Student: The target is the N-terminal SAM-like domain of a phage integrase from Bacillota. Where does our nanobody sit on it?

Target: MKRGFKIEEDALAWEKSYKEHCKKDMSKSFGEFYKNYESDIRPRIKESTWRTKEYVVKYKILPYFKDMPMSSIKPLDVLKWQNGLLEMHNKKGNELSGTYLKTIQSQLSAIFNHAVRYYDLNGNPVKKAGQ

Starting nanobody: QVQLQESGGGTVQPGGSLKLSCSAAPEFFKSSTEFGWFRQAPGQEREFVAGIRWGATSAYYADSVKGRFTISRDNAMNAVYLQMNSVKAEDTAVYYCAANLGKRGRLYSKKDIYWGQGTQVTVSS

Tutor: On a mostly helical surface, where the target's Trp14, Tyr18 and Tyr118 are joined by acidic residues such as Asp10 and Asp40. Numbering is sequential along each chain, not by an antibody scheme. All structures and binding outcomes here are computed estimates, not measurements.

Student: What does W54Y+S58R do in the binder's CDR2?

Tutor: It is predicted to bind worse. The original Ser58 hydrogen-bonds to target Tyr119, while Trp54 has no steady contact. The variant cannot be placed reliably, so the cause is unclear.

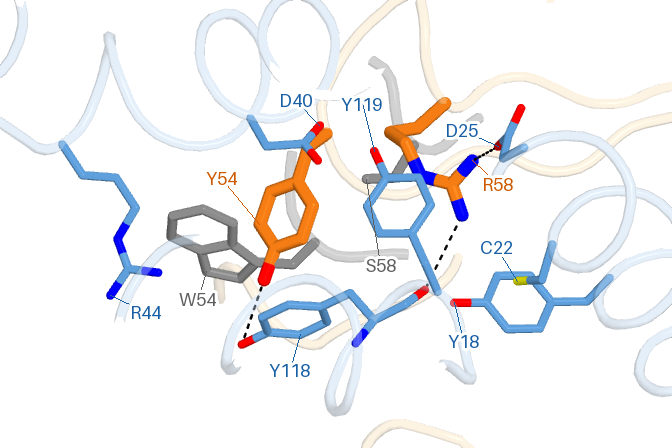
W54Y+S58R is shown near target Asp40 and Tyr119, with old side chains gray, new ones orange and target residues blue. Here and below, any dashes link polar atoms that lie close in one sampled model; the text follows the consensus of the predictions, so the two can differ.

Student: And L107I+Y108F, in CDR3?

Tutor: That is predicted to improve binding and becomes the best design so far. Ile107 keeps leucine's contact with target Tyr18 and adds Asp120. Phe108 lies against target Trp14, Glu15 and Tyr18 as tyrosine does, suggesting that the hydroxyl is dispensable.

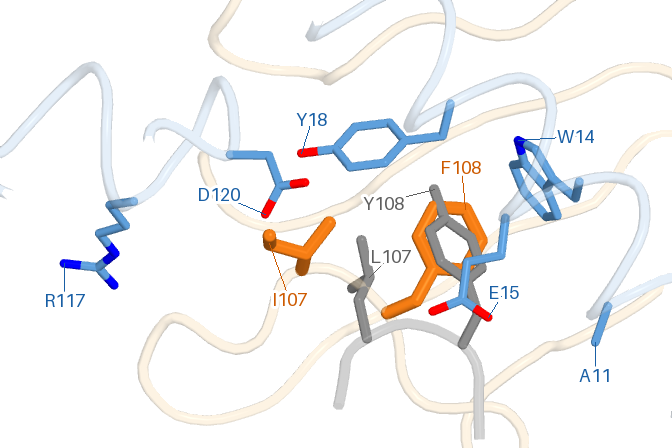
L107I+Y108F is shown with target Trp14, Glu15, Tyr18 and Asp120.

Student: Building on that, what about S31I+T57A+Y60N?

Tutor: It is predicted to bind far worse. Beforehand, binder Ser31 hydrogen-bonds to target Arg44, and Thr57 touches target Ser39. Binder Tyr60 hydrogen-bonds to target Trp14 and rests against it, Ser17, Tyr18 and His21. Asparagine probably cannot cover that patch, but the new arrangement is uncertain.

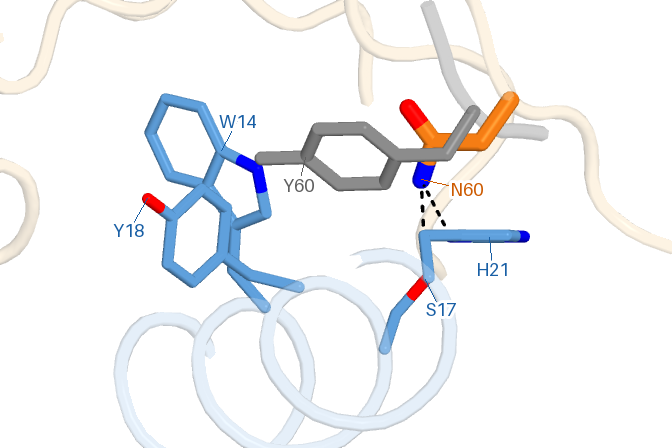
Y60N is shown with target Trp14, Ser17, Tyr18 and His21.

Student: How does S32R+I113G fare?

Tutor: It is predicted to be deleterious. Binder Ser32 has no steady partner, but Ile113 contacts target Ala11 and Trp14. Glycine removes that hydrophobic side chain, a plausible cost, though there is no dependable model of the variant.

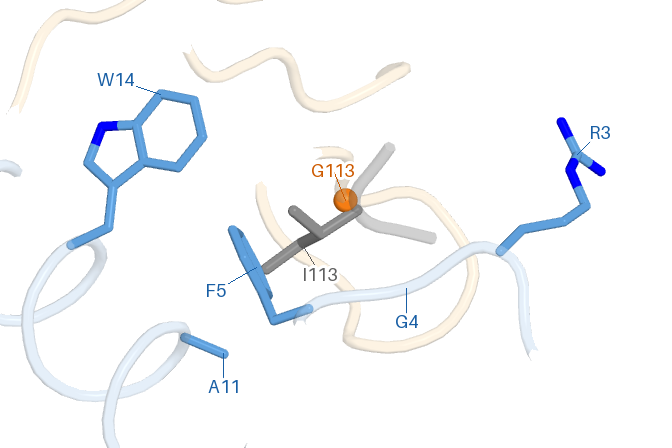
I113G is shown near target Ala11 and Trp14.

Student: What about R53Y+Y60L?

Tutor: Predicted binding is much worse. Binder Arg53 hydrogen-bonds to target Tyr18 and lies against it and Tyr118, so this round replaces two residues facing the target's aromatic rings. Where their replacements sit is unresolved.

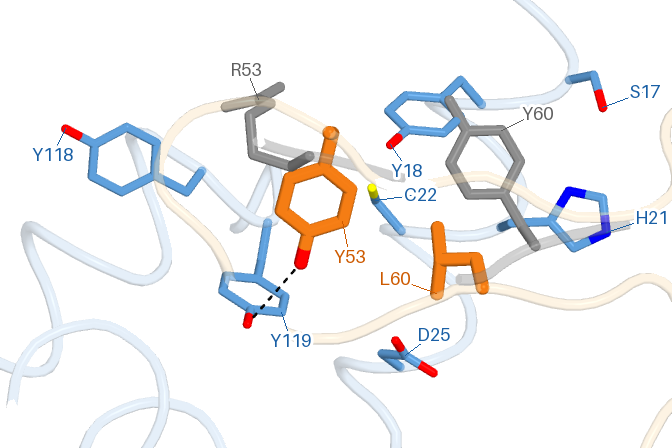
R53Y+Y60L is shown with target Tyr18, His21 and Tyr118.

Student: And A56V+A59G, in CDR2?

Tutor: The pair is predicted to stabilize the complex and is carried forward. Ala56 only grazes the target, whereas valine reaches its Asp40, Tyr118 and Tyr119, perhaps filling spare room. Position 59 skims target His21 either way, and binder Thr57 regains a hydrogen bond to target Asp40.

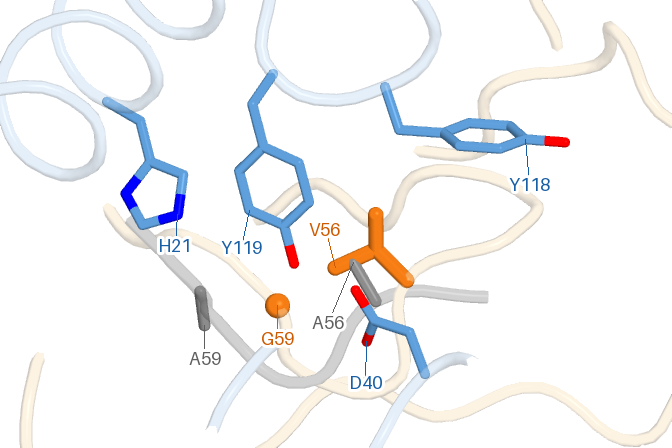
A56V+A59G is shown with target His21, Asp40, Tyr118 and Tyr119.

Student: What happens with G55H+Y60W?

Tutor: It is predicted to impair binding severely. Binder Gly55 lies close to target Asp40, Arg44, His114 and Tyr118, and Tyr60 hydrogen-bonds to target Trp14. Both replacements are larger and may crowd the interface, but no trustworthy placement confirms that.

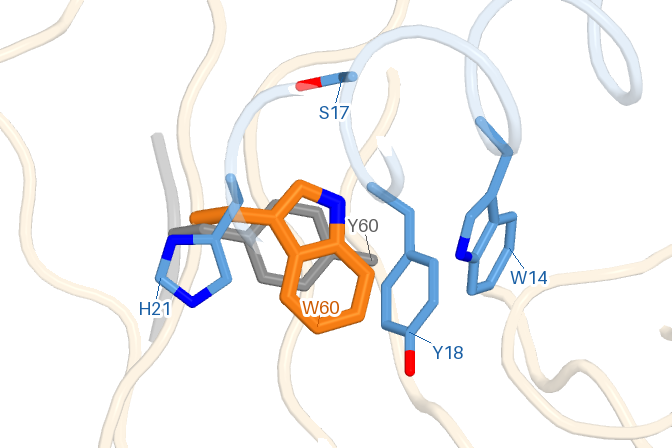
Y60W is shown beside target Trp14, Ser17, Tyr18 and His21.

Student: And F35I+Y60L+F108I?

Tutor: It is inferior by the score. The binder shifts, and Leu60 touches target Tyr18, His21, Cys22 and Asp25 but cannot make tyrosine's hydrogen bond to Trp14. Ile108 loses all of phenylalanine's steady contacts, and position 35 stays marginal. Flat rings may suit this surface better than branched chains.

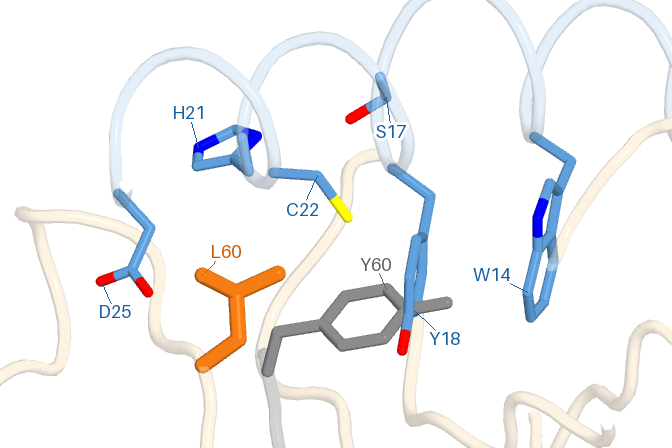
Y60L is shown with target Trp14, Tyr18, His21, Cys22 and Asp25.

Student: What does S31Y+F108L do?

Tutor: It is predicted to bind worse. Leu108 keeps target Trp14 and Glu15 but loses Tyr18, again suggesting that a ring covers more. Binder position 31 has no steady contact before or after.

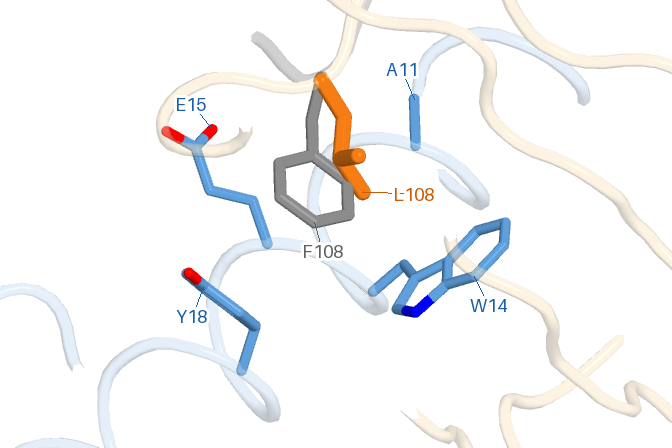
F108L is shown with target Trp14, Glu15 and Tyr18.

Student: How about R53G+T57M?

Tutor: It is predicted to destabilize the complex. Gly53 gives up arginine's contact with target Tyr18. Thr57's hydrogen bonds to target Ser39 and Asp40 disappear as the binder shifts, and methionine meets target Asp25, Asn36 and Tyr119 instead. Binder Val56 also loses its packing.

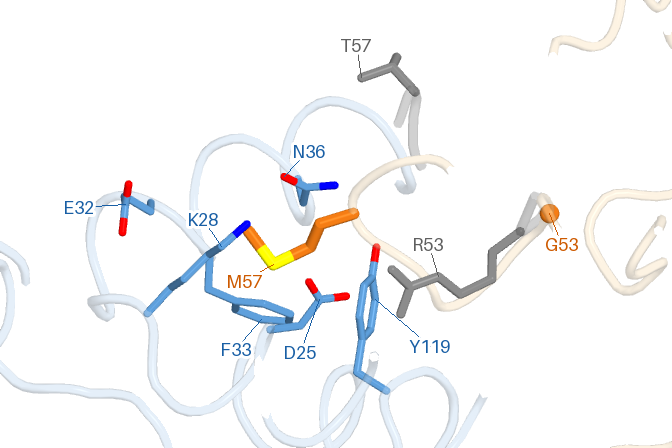
R53G+T57M is shown near target Asp25, Asn36 and Tyr119, with the old binder laid onto the new pose.

Student: And S31Q+R106I?

Tutor: That is predicted to be neutral and is not kept. Ile106 settles against target Tyr18 and Asp120, where arginine only brushes Tyr18 and Arg117, and binder position 31 stays unengaged. Extra contact need not bring a gain.

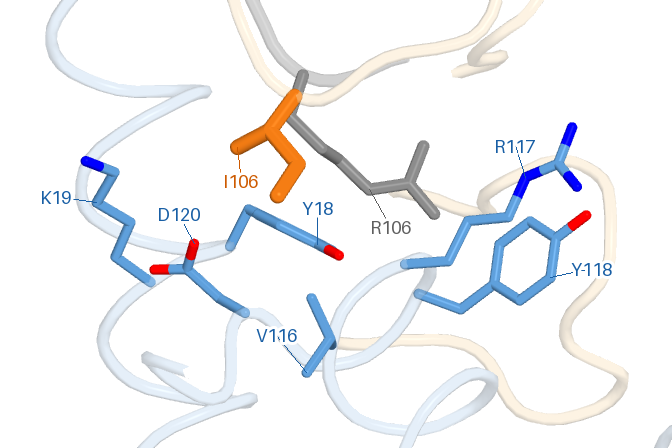
R106I is shown with target Tyr18, Arg117 and Asp120.

Student: What about E34T+F35L+V56I?

Tutor: It is predicted to impair binding. Thr34 keeps target Trp14 but loses glutamate's contact with Tyr18, while Leu35 and Ile56 keep their predecessors' partners. Binder Arg46 also loses its salt bridge to target Asp10. Either loss could matter.

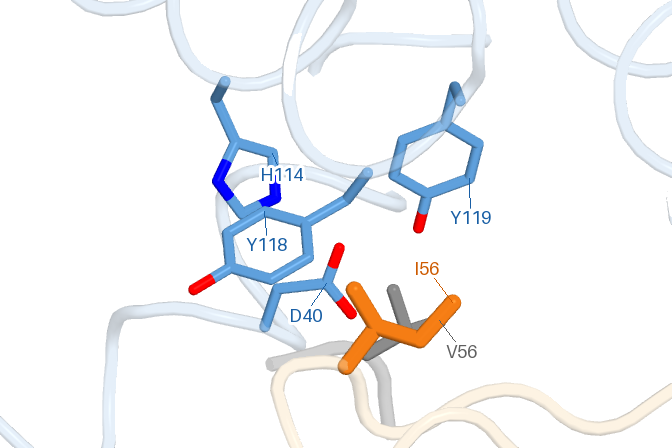
V56I is shown with target Asp40, Tyr118 and Tyr119.

Student: And E34P+G55A+V56A?

Tutor: It is predicted to be strongly deleterious. Proline might distort the backbone where Glu34 meets target Trp14 and Tyr18, and Ala56 trims a side chain touching target Asp40, Tyr118 and Tyr119. Without a reliable structure, neither idea nor the role of binder Ala55 can be checked.

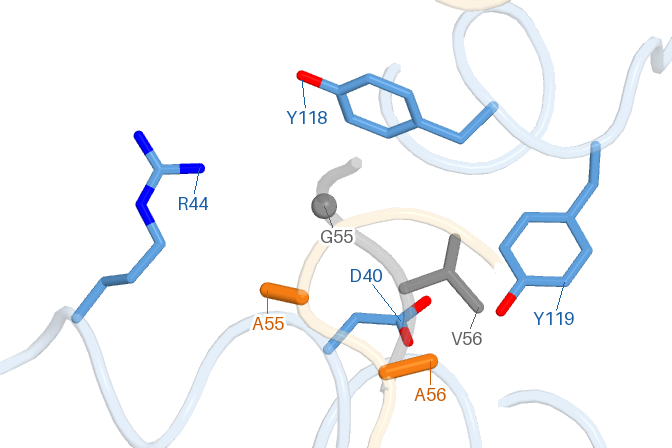
G55A+V56A is shown near target Asp40, Arg44, Tyr118 and Tyr119.

Student: How does E34M+G55A fare?

Tutor: It is predicted to bind better, and both substitutions stay. Met34 touches target Trp14 and Tyr18 as glutamate does, but without putting a charge against the rings. Ala55 turns a glancing contact with target Tyr118 into packing. Either may help, and Ala55 alone seems unlikely to explain the previous round.

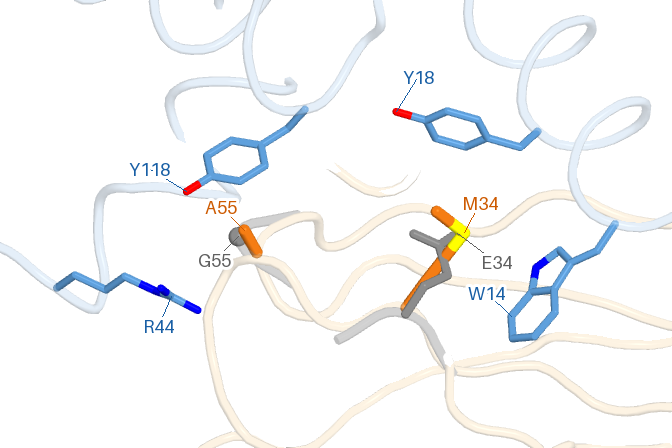
E34M+G55A is shown with target Trp14, Tyr18 and Tyr118.

Student: What does T57R+K110L+I113H do?

Tutor: It is far inferior by the score. Arg57 keeps only the backbone hydrogen bond to target Asp40, losing threonine's side-chain bond. Leu110 trades a salt bridge with target Glu8 for contact with Leu12. His113 adds target Asp10 and Trp14 to isoleucine's Ala11 contact, apparently without making up for the polar losses.

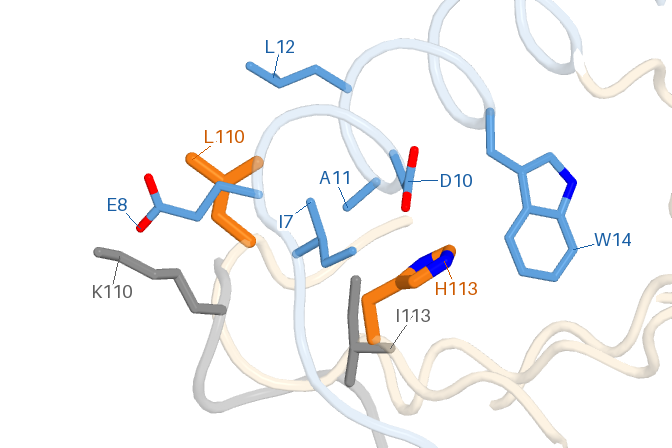
K110L+I113H is shown with target Glu8, Asp10, Ala11, Leu12 and Trp14.

Student: And S31P+R106G+I107A?

Tutor: It is predicted to be beneficial, giving a new best design so far. Pro31 keeps target Tyr118 but loses serine's hydrogen bond to Arg44, and binder positions 106 and 107 shed side chains with no steady contacts. The gain may be indirect: binder Arg53 now meets target Tyr18 and hydrogen-bonds to the Tyr118 backbone, Phe108 recovers target Tyr18, and binder Arg104 no longer sits near the like-charged target Arg117.

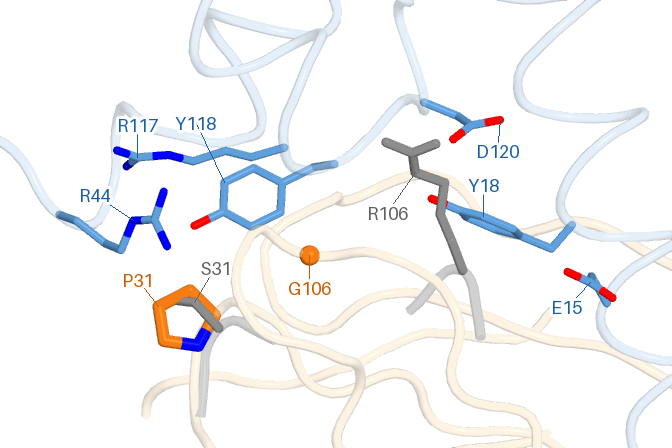
S31P+R106G is shown with target Tyr18, Arg44, Arg117 and Tyr118.

Student: What about G36F+R53N?

Tutor: It is predicted to destabilize the complex greatly. Phe36 presses on target Trp14, which glycine hardly reaches, but the binder shifts and its Tyr60 loses the hydrogen bond to that residue. Asn53 keeps the bond to target Tyr118's backbone but none of arginine's ring contacts. Crowding and lost reach may both contribute.

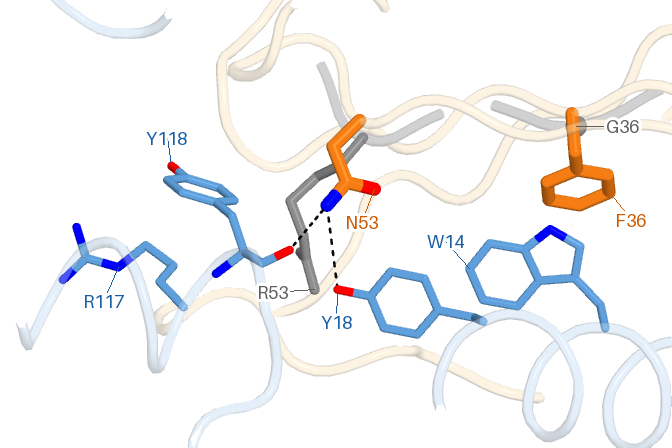
G36F+R53N is shown with target Trp14, Tyr18 and Tyr118.

Student: And Y60F+G106D?

Tutor: It is predicted to bind worse. Phe60 retains tyrosine's packing but lacks the hydrogen bond to target Trp14, suggesting that the hydroxyl matters. Asp106 has no steady contact, yet it cannot be cleared, and binder Arg53 also loses its bond to target Tyr118's backbone.

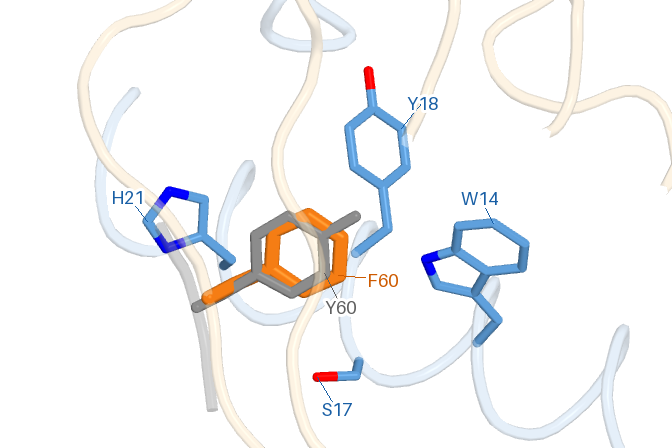
Y60F is shown with target Trp14, Ser17, Tyr18 and His21.

Student: Which design is best overall?

Tutor: The one carrying S31P+E34M+G55A+A56V+A59G+R106G+L107A+Y108F. It is predicted to bind far better than the start, with a confidently modelled interface.

Final nanobody: QVQLQESGGGTVQPGGSLKLSCSAAPEFFKPSTMFGWFRQAPGQEREFVAGIRWAVTSGYYADSVKGRFTISRDNAMNAVYLQMNSVKAEDTAVYYCAANLGKRGGAFSKKDIYWGQGTQVTVSS

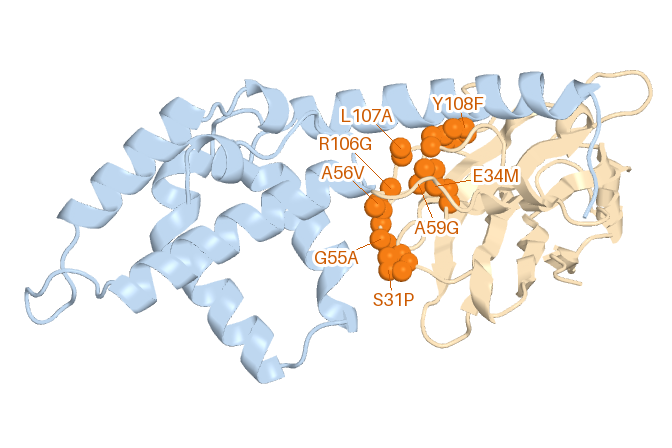
The whole final complex is shown with the target pale blue, the binder pale orange and side chains that differ from the start as orange spheres.

Student: So what does this target want from a binder?

Tutor: The predictions favor snug coverage of its Trp14, Tyr18 and Tyr118. On the binder, that means tyrosine at 60 for its ring and hydroxyl, arginine at 53 for reach and hydrogen bonds, an aromatic ring at 108, and hydrophobic Met34 and Ile113. Framework Phe38 and Phe48 also meet target Trp14.

Around that core, they favor compact binder residues such as Pro31, Ala55 and Val56, and polar partners for the target's acids: Thr57 for Asp40, Arg46 for Asp10, and Lys110 for Glu8 or Glu15. They disfavor replacing binder Tyr60, Arg53 or Thr57, aliphatic residues at 108, and bulk at 36 or 55. Since every round combines substitutions, each single-position preference remains an inference.